# Substitutions in a minibinder against a MarR-type protein

The starting design was a helical minibinder of 78 residues, modelled against an HTH marR-type domain-containing protein from Phascolarctobacterium.

Starting design: MSEEERLERAERVLERFKAIDEELSQDDNWDSPEYKPDLDFIEEVLEEYKELKGLFTFQEDRNLEDLEYWYNKQKSYQ

Target: MTHKLPIDAIKTLLIACHEAKRVVELQPPLPEGLTPGNLKVLDYIEYLERTAQPPKVSDIADLLQVTRPGITRLVGELQAINVIEKFSDEQDKRIVRLRMTDAGRKIHAYYIEQYHGWLATQLTDISEADINTTAATIAKLYQTMSTHKPALQGHAPTIRKRKEKNND

Structure prediction before any mutation:
Amino acid sequence: MTHKLPIDAIKTLLIACHEAKRVVELQPPLPEGLTPGNLKVLDYIEYLERTAQPPKVSDIADLLQVTRPGITRLVGELQAINVIEKFSDEQDKRIVRLRMTDAGRKIHAYYIEQYHGWLATQLTDISEADINTTAATIAKLYQTMSTHKPALQGHAPTIRKRKEKNND
Amino acid sequence: MSEEERLERAERVLERFKAIDEELSQDDNWDSPEYKPDLDFIEEVLEEYKELKGLFTFQEDRNLEDLEYWYNKQKSYQ
């Protein structure tokens, strides 16, 4: 049993995504080498350091639900800018763990603790339930669009710049 | 080679990628310099992927490009 959303609802959703891109552009610019993706990895490293122990690379992959090769790229990016470091587990030297450097802690404090903290004080009229629903909807949209090719027929229509009277 | 044969080859690339990722998940040292993956097998998968570019979704391309990144890193340790 398949439910089909009205096209107007799809238009509303996609317009909102366009506005969300503008919201991202209003955030403080990240320094070179730091992206939203690898900053998220740094945040998870901080969380696990604080609540359990310095994570294995696999722990981060599992939390982010990304492939092992995928997390390697993100970790490599953070290493290259010296915000995290790898070290061998004391009990099993074959296991590699991750921890923040002093530079990593400063990055986390500024972009996560301060900026997200400030934003939290500004969004007092948005409920946590609405935030969770919004994030889940965006995740479902991204999952669908990134894992399926559109079933479009024919070639994209050709358009012509107007220099004169429109032929139609 | 027929379009159906190309699509079947692409499906096998994805199945082999999944098998590689599952194998890496079995050992916590998969990302260490000492980990010894089957580099020849992975190279074969990446070569097939390159011959079939255009047949994959955005996420599938991302996954295989990440595999190539990891492969090159592990290869550099040998």

Binder helices 1 and 3 met the target's T67 to R73 stretch. The loop after helix 1 laid W30 against target V57, R68, I71 and T72, while its D28 and D31 paired with target K56 and K86. Farther along, binder residues G54 to Q59 engaged target S146 to K149, largely through backbone hydrogen bonds. Every structure and binding effect described here was computed rather than measured.

## Trial 1: N63V

Binder N63, in helix 3, only grazed target T67. Valine there was predicted to be harmless but no improvement, so the incumbent, the best design so far, stayed. V63 rested more fully on T67, apparently too small a gain to matter.

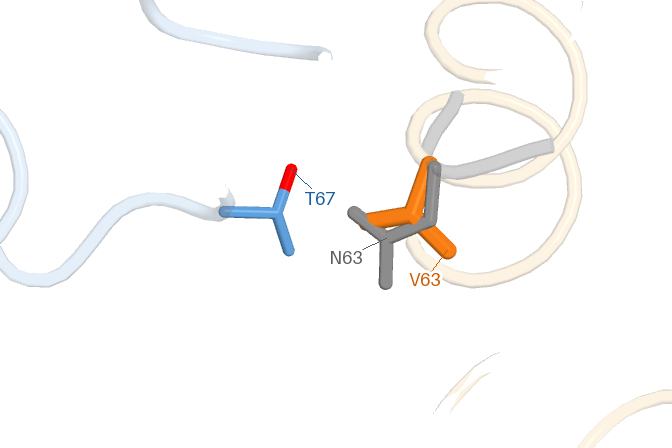
N63V beside target T67, with the old side chain gray, the new one orange and target residues blue. The close-ups each come from a single predicted structure, whose polar contacts are dashed; some don't hold up in repeat predictions, and the text doesn't count them.

## Trial 2: D27S

D27, in the loop after binder helix 1, had no stable partner on the target. Serine left predicted binding about the same and was not kept. It brushed target S58, while binder D28 stopped resting against target K56. The charge at position 27 seemed dispensable.

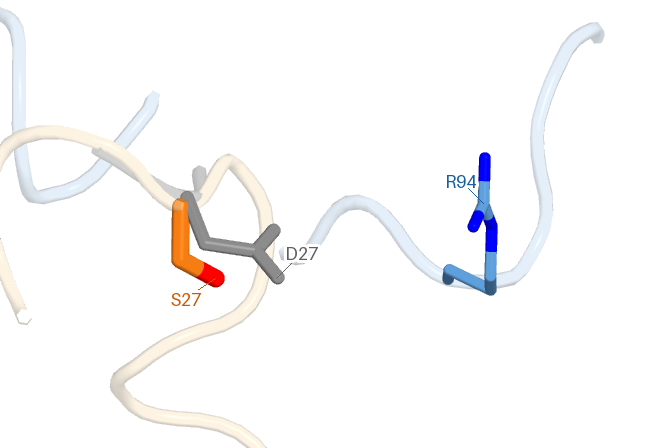
D27S, shown with target R94.

## Trial 3: D66M and L67M

In binder helix 3, D66 lay against target P69 and G70 and formed a salt bridge with R73, while its neighbor L67 touched target P69. With methionine at both positions, the design was predicted to bind far worse and was dropped. It could not be placed reliably on the target. The flexible side chains may have disturbed the fit around P69, though neither substitution was tested alone.

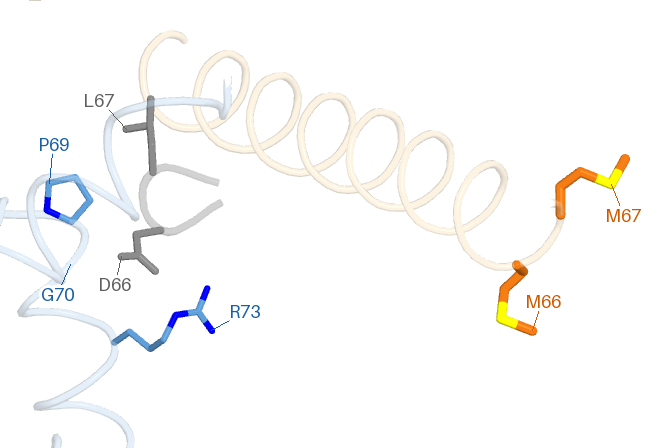
D66M and L67M laid onto the earlier design's pose, with target P69, G70 and R73.

## Trial 4: K73R

Binder K73, in helix 3, leaned on target T72 near the like charge of target K86. Arginine was expected neither to help nor to hurt, and lysine stayed. The substitution gave up the T72 contact and kept a positive charge near K86, presumably leaving any repulsion in place.

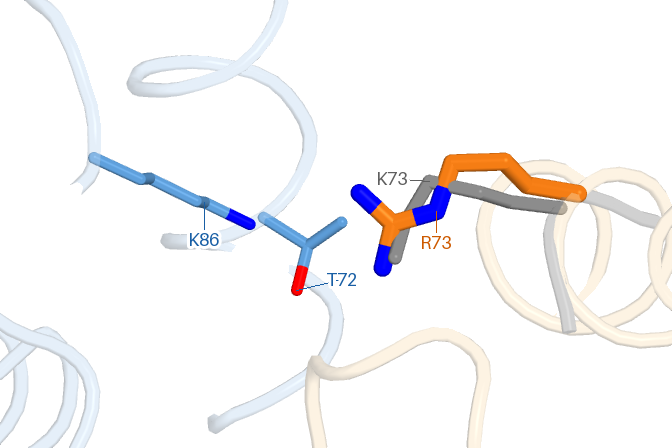
K73R with target T72 and K86.

## Trial 5: D21N

From binder helix 1, D21 touched target T67 and hydrogen-bonded to the backbone of target R68. Asparagine was predicted to bind better, and this design became the incumbent. N21 kept both contacts, and binder D28 gained a hydrogen bond to target S58. A neutral amide costs less to remove from water than a carboxylate, which may have favored it here.

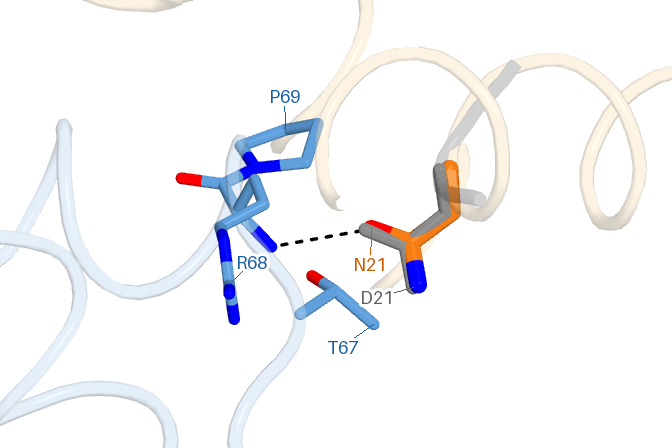
D21N with target T67, R68 and P69.

## Trial 6: R62M

R62, in binder helix 3, made only glancing contact with target Y142. Methionine came out level by the score and was not adopted. It touched Y142 just as lightly, suggesting that neither side chain contributed much.

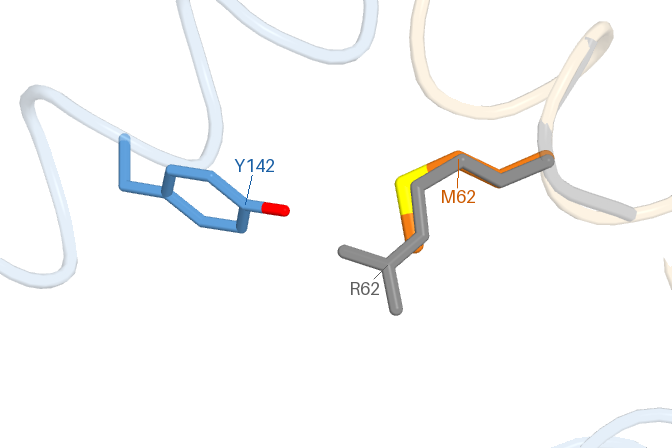
R62M near target Y142.

## Trial 7: N29S

Binder loop residue N29 rested against target R94. Shortening it to serine had no clear effect on predicted affinity, so the incumbent stood. S29 still reached R94, which probably explained the tolerance, and binder W30 picked up a hydrogen bond to target S58.

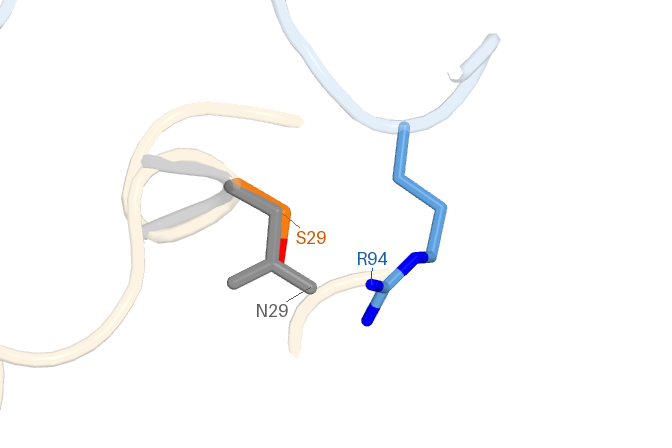
N29S beside target R94.

## Trial 8: E65L

Binder E65, in helix 3, hydrogen-bonded through its backbone to target R73. Leucine was predicted to be harmless, without earning a place. L65 made no lasting target contact, but binder D66 now lay against R73, perhaps offsetting the lost bond.

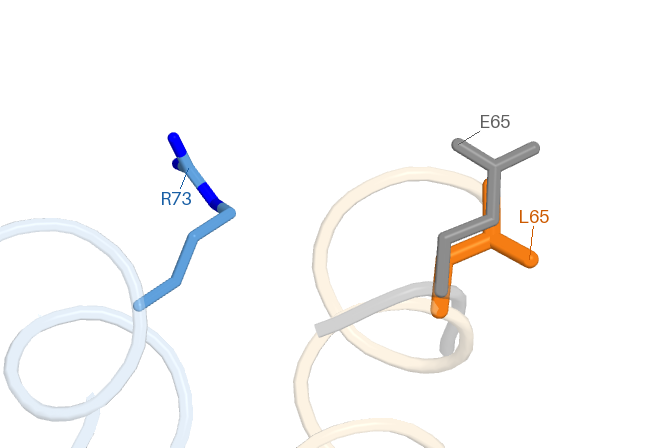
E65L with target R73.

## Trial 9: F56I and D66Y

The backbone of binder loop residue F56 hydrogen-bonded to target K149, while binder D66 touched target P69 and G70 and paired with R73. The double substitution was predicted to bind about as well as the incumbent and was not retained.

I56 only skimmed K149, and Y66 covered P69, G70 and R73 without a salt bridge. Binder W30 gained contact with target S58 and hydrogen bonds to target T72 and the R68 backbone. Meanwhile, binder F17 left target T67, and binder N21 and D31 lost their hydrogen bonds to target R68 and T72, respectively. Gains and losses may have cancelled, and the R73 salt bridge was evidently replaceable in this setting.

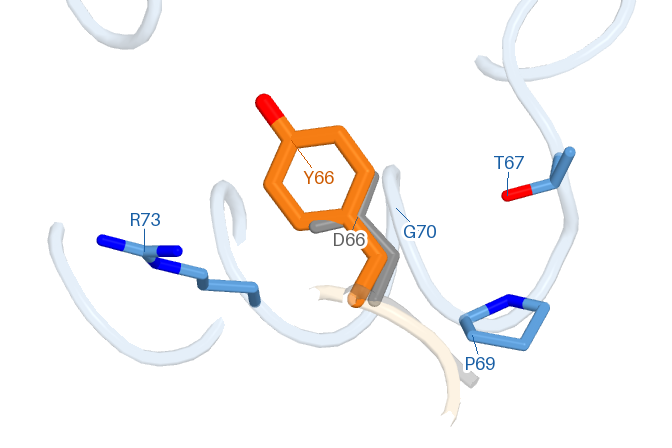
D66Y with target T67, P69, G70 and R73.

## Trial 10: T57Q

Binder loop residue T57 hydrogen-bonded to the backbone of target S146 and nestled against T147, H148 and K149. Glutamine was expected to reduce affinity sharply and was rejected. No dependable bound arrangement emerged. Threonine holds its hydroxyl close to the main chain, and the longer glutamine probably could not reproduce that close fit.

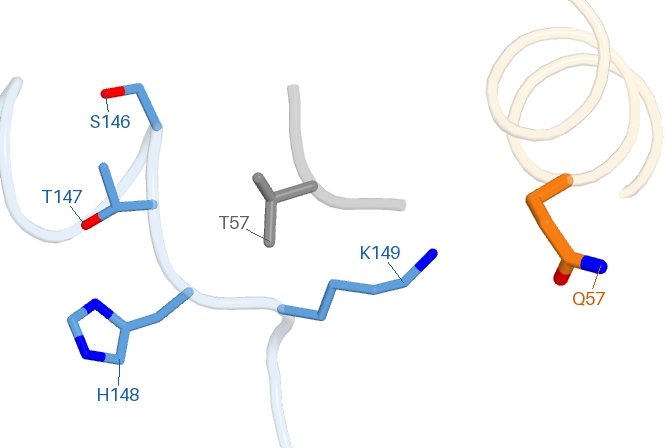
T57Q laid onto the earlier design's pose, with target S146, T147, H148 and K149.

## Trial 11: N21S

In the incumbent's helix 1, N21 contacted target T67 and the backbone of R68. Serine was inferior by the score, so asparagine remained. S21 had no persistent target contact, and a new backbone hydrogen bond between binder F58 and target S146 did not compensate. Serine was likely too short to span a gap that both aspartate and asparagine crossed.

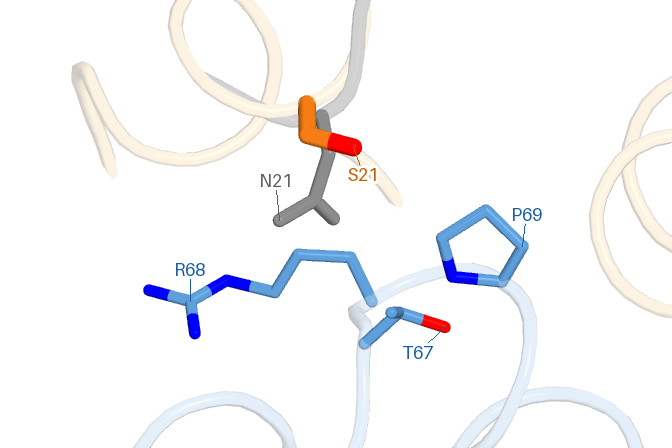
N21S with target T67, R68 and P69.

## Trial 12: Q59R

Q59, early in binder helix 3, touched target S146 and T147 and shared a backbone-to-backbone hydrogen bond with S146. Predicted binding hardly moved with arginine, and the incumbent stayed. R59 kept the backbone bond and the T147 contact, and added hydrogen bonds to target Q143 and S146. These may only have repaid the cost of ordering a long side chain.

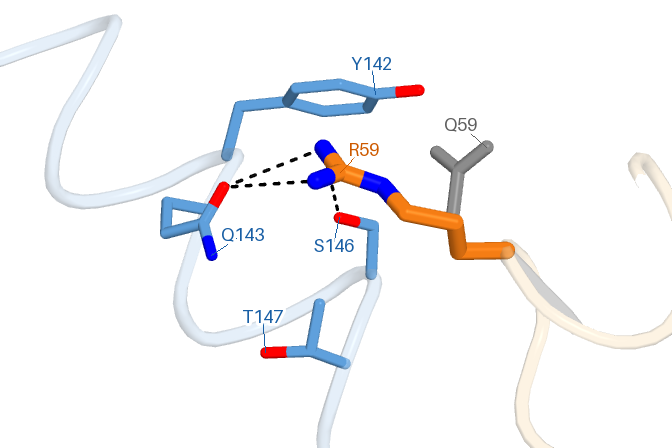
Q59R with target Y142, Q143, S146 and T147.

## Trial 13: D28S and D31S

Binder loop residue D28 formed a salt bridge with target K56, hydrogen-bonded to S58 and touched I95. Binder D31 paired with target K86 and hydrogen-bonded to T72. Replacing both with serine was expected to hurt badly, and the variant was discarded.

S28 merely grazed I95, S31 lay against target V57, and binder F56 lost its backbone bond to target K149. Losing the charge pairing with the target's lysines was the likely cause, although the share of each aspartate could not be separated.

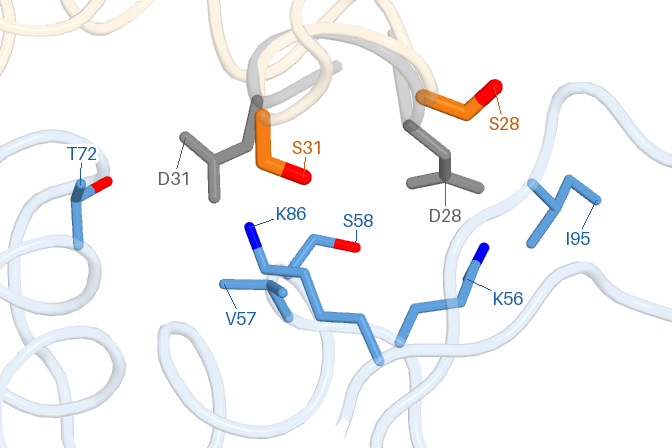
D28S and D31S with target K56, V57, S58, T72, K86 and I95.

## Trial 14: W30F and P33E

In the same binder loop, W30 lay across target V57, R68, I71 and T72, whereas P33 had no regular target contact. Together the substitutions were expected to enhance affinity, and both joined D21N in the incumbent.

F30 touched only V57 and R68, and E33 found no stable partner, so the contacts did not explain the gain. A smaller ring or the removal of proline might have let the loop settle more comfortably, but neither could be credited alone.

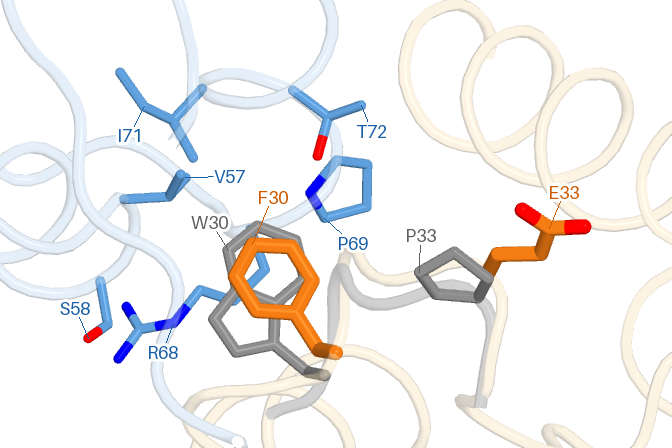
W30F and P33E with target V57, S58, R68, P69, I71 and T72.

## Trial 15: W70Y

Binder W70, in helix 3, sat on target P69 and T72. Tyrosine was predicted to be helpful and was carried forward. Y70 kept the same partners, while binder D31 lost its contact and hydrogen bond with T72. The smaller ring may have suited this surface better, though the contacts offered no clear reason.

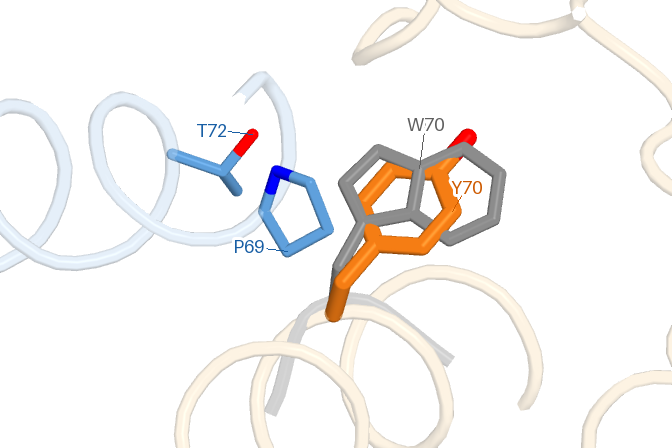
W70Y with target P69 and T72.

## Trial 16: S25R

S25, in binder helix 1, lightly touched target R68. With arginine, expected affinity was essentially unchanged, and serine stayed. R25 lay against R68, where repulsion between like charges may have cancelled the added contact.

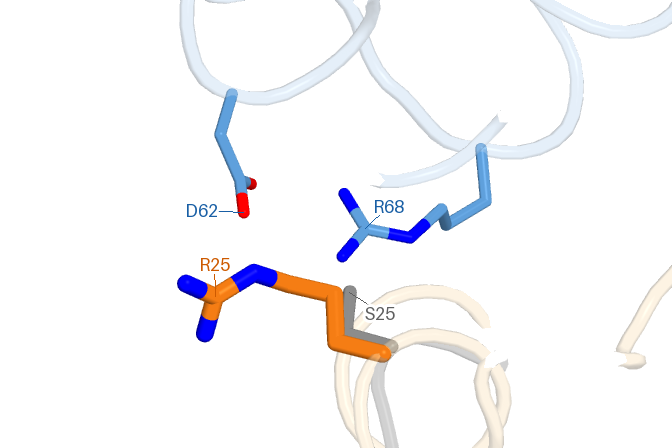
S25R with target D62 and R68.

## The final design: D21N, W30F, P33E and W70Y

The best design overall came from trial 15. It was predicted to bind far better than the starting design, and its interface was modelled with confidence.

Final design: MSEEERLERAERVLERFKAINEELSQDDNFDSEEYKPDLDFIEEVLEEYKELKGLFTFQEDRNLEDLEYYYNKQKSYQ

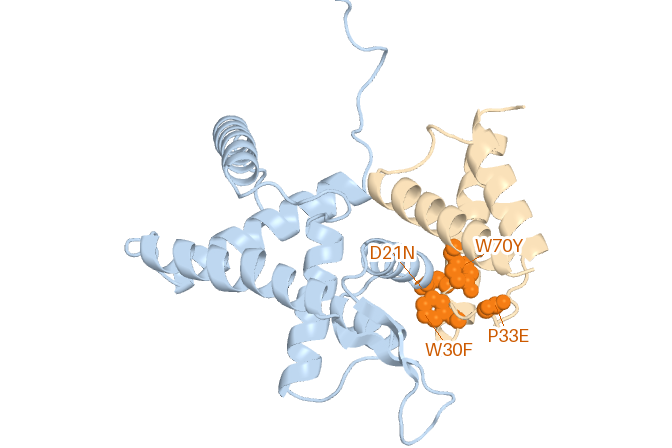
The final complex, with the target pale blue, the binder pale orange and side chains that differ from the start as orange spheres.

## What the target wanted from a binder

Around target T67 to R73, the predictions favored asparagine at binder position 21, neutral and long enough to reach the target's R68 backbone, with binder F17 and L24 supplying nonpolar contact nearby. They preferred tyrosine to tryptophan at position 70. Phenylalanine at 30 was favored too, but was only tested together with glutamate at 33.

In the binder's loops, the predictions favored keeping the aspartates at 28 and 31 opposite target K56 and K86, and the compact threonine at 57 against target S146 to K149. They argued against serine at 21, glutamine at 57, serines at both 28 and 31, and methionines at both 66 and 67. Extra contacts from binder positions 25, 59 and 63 brought no clear predicted benefit.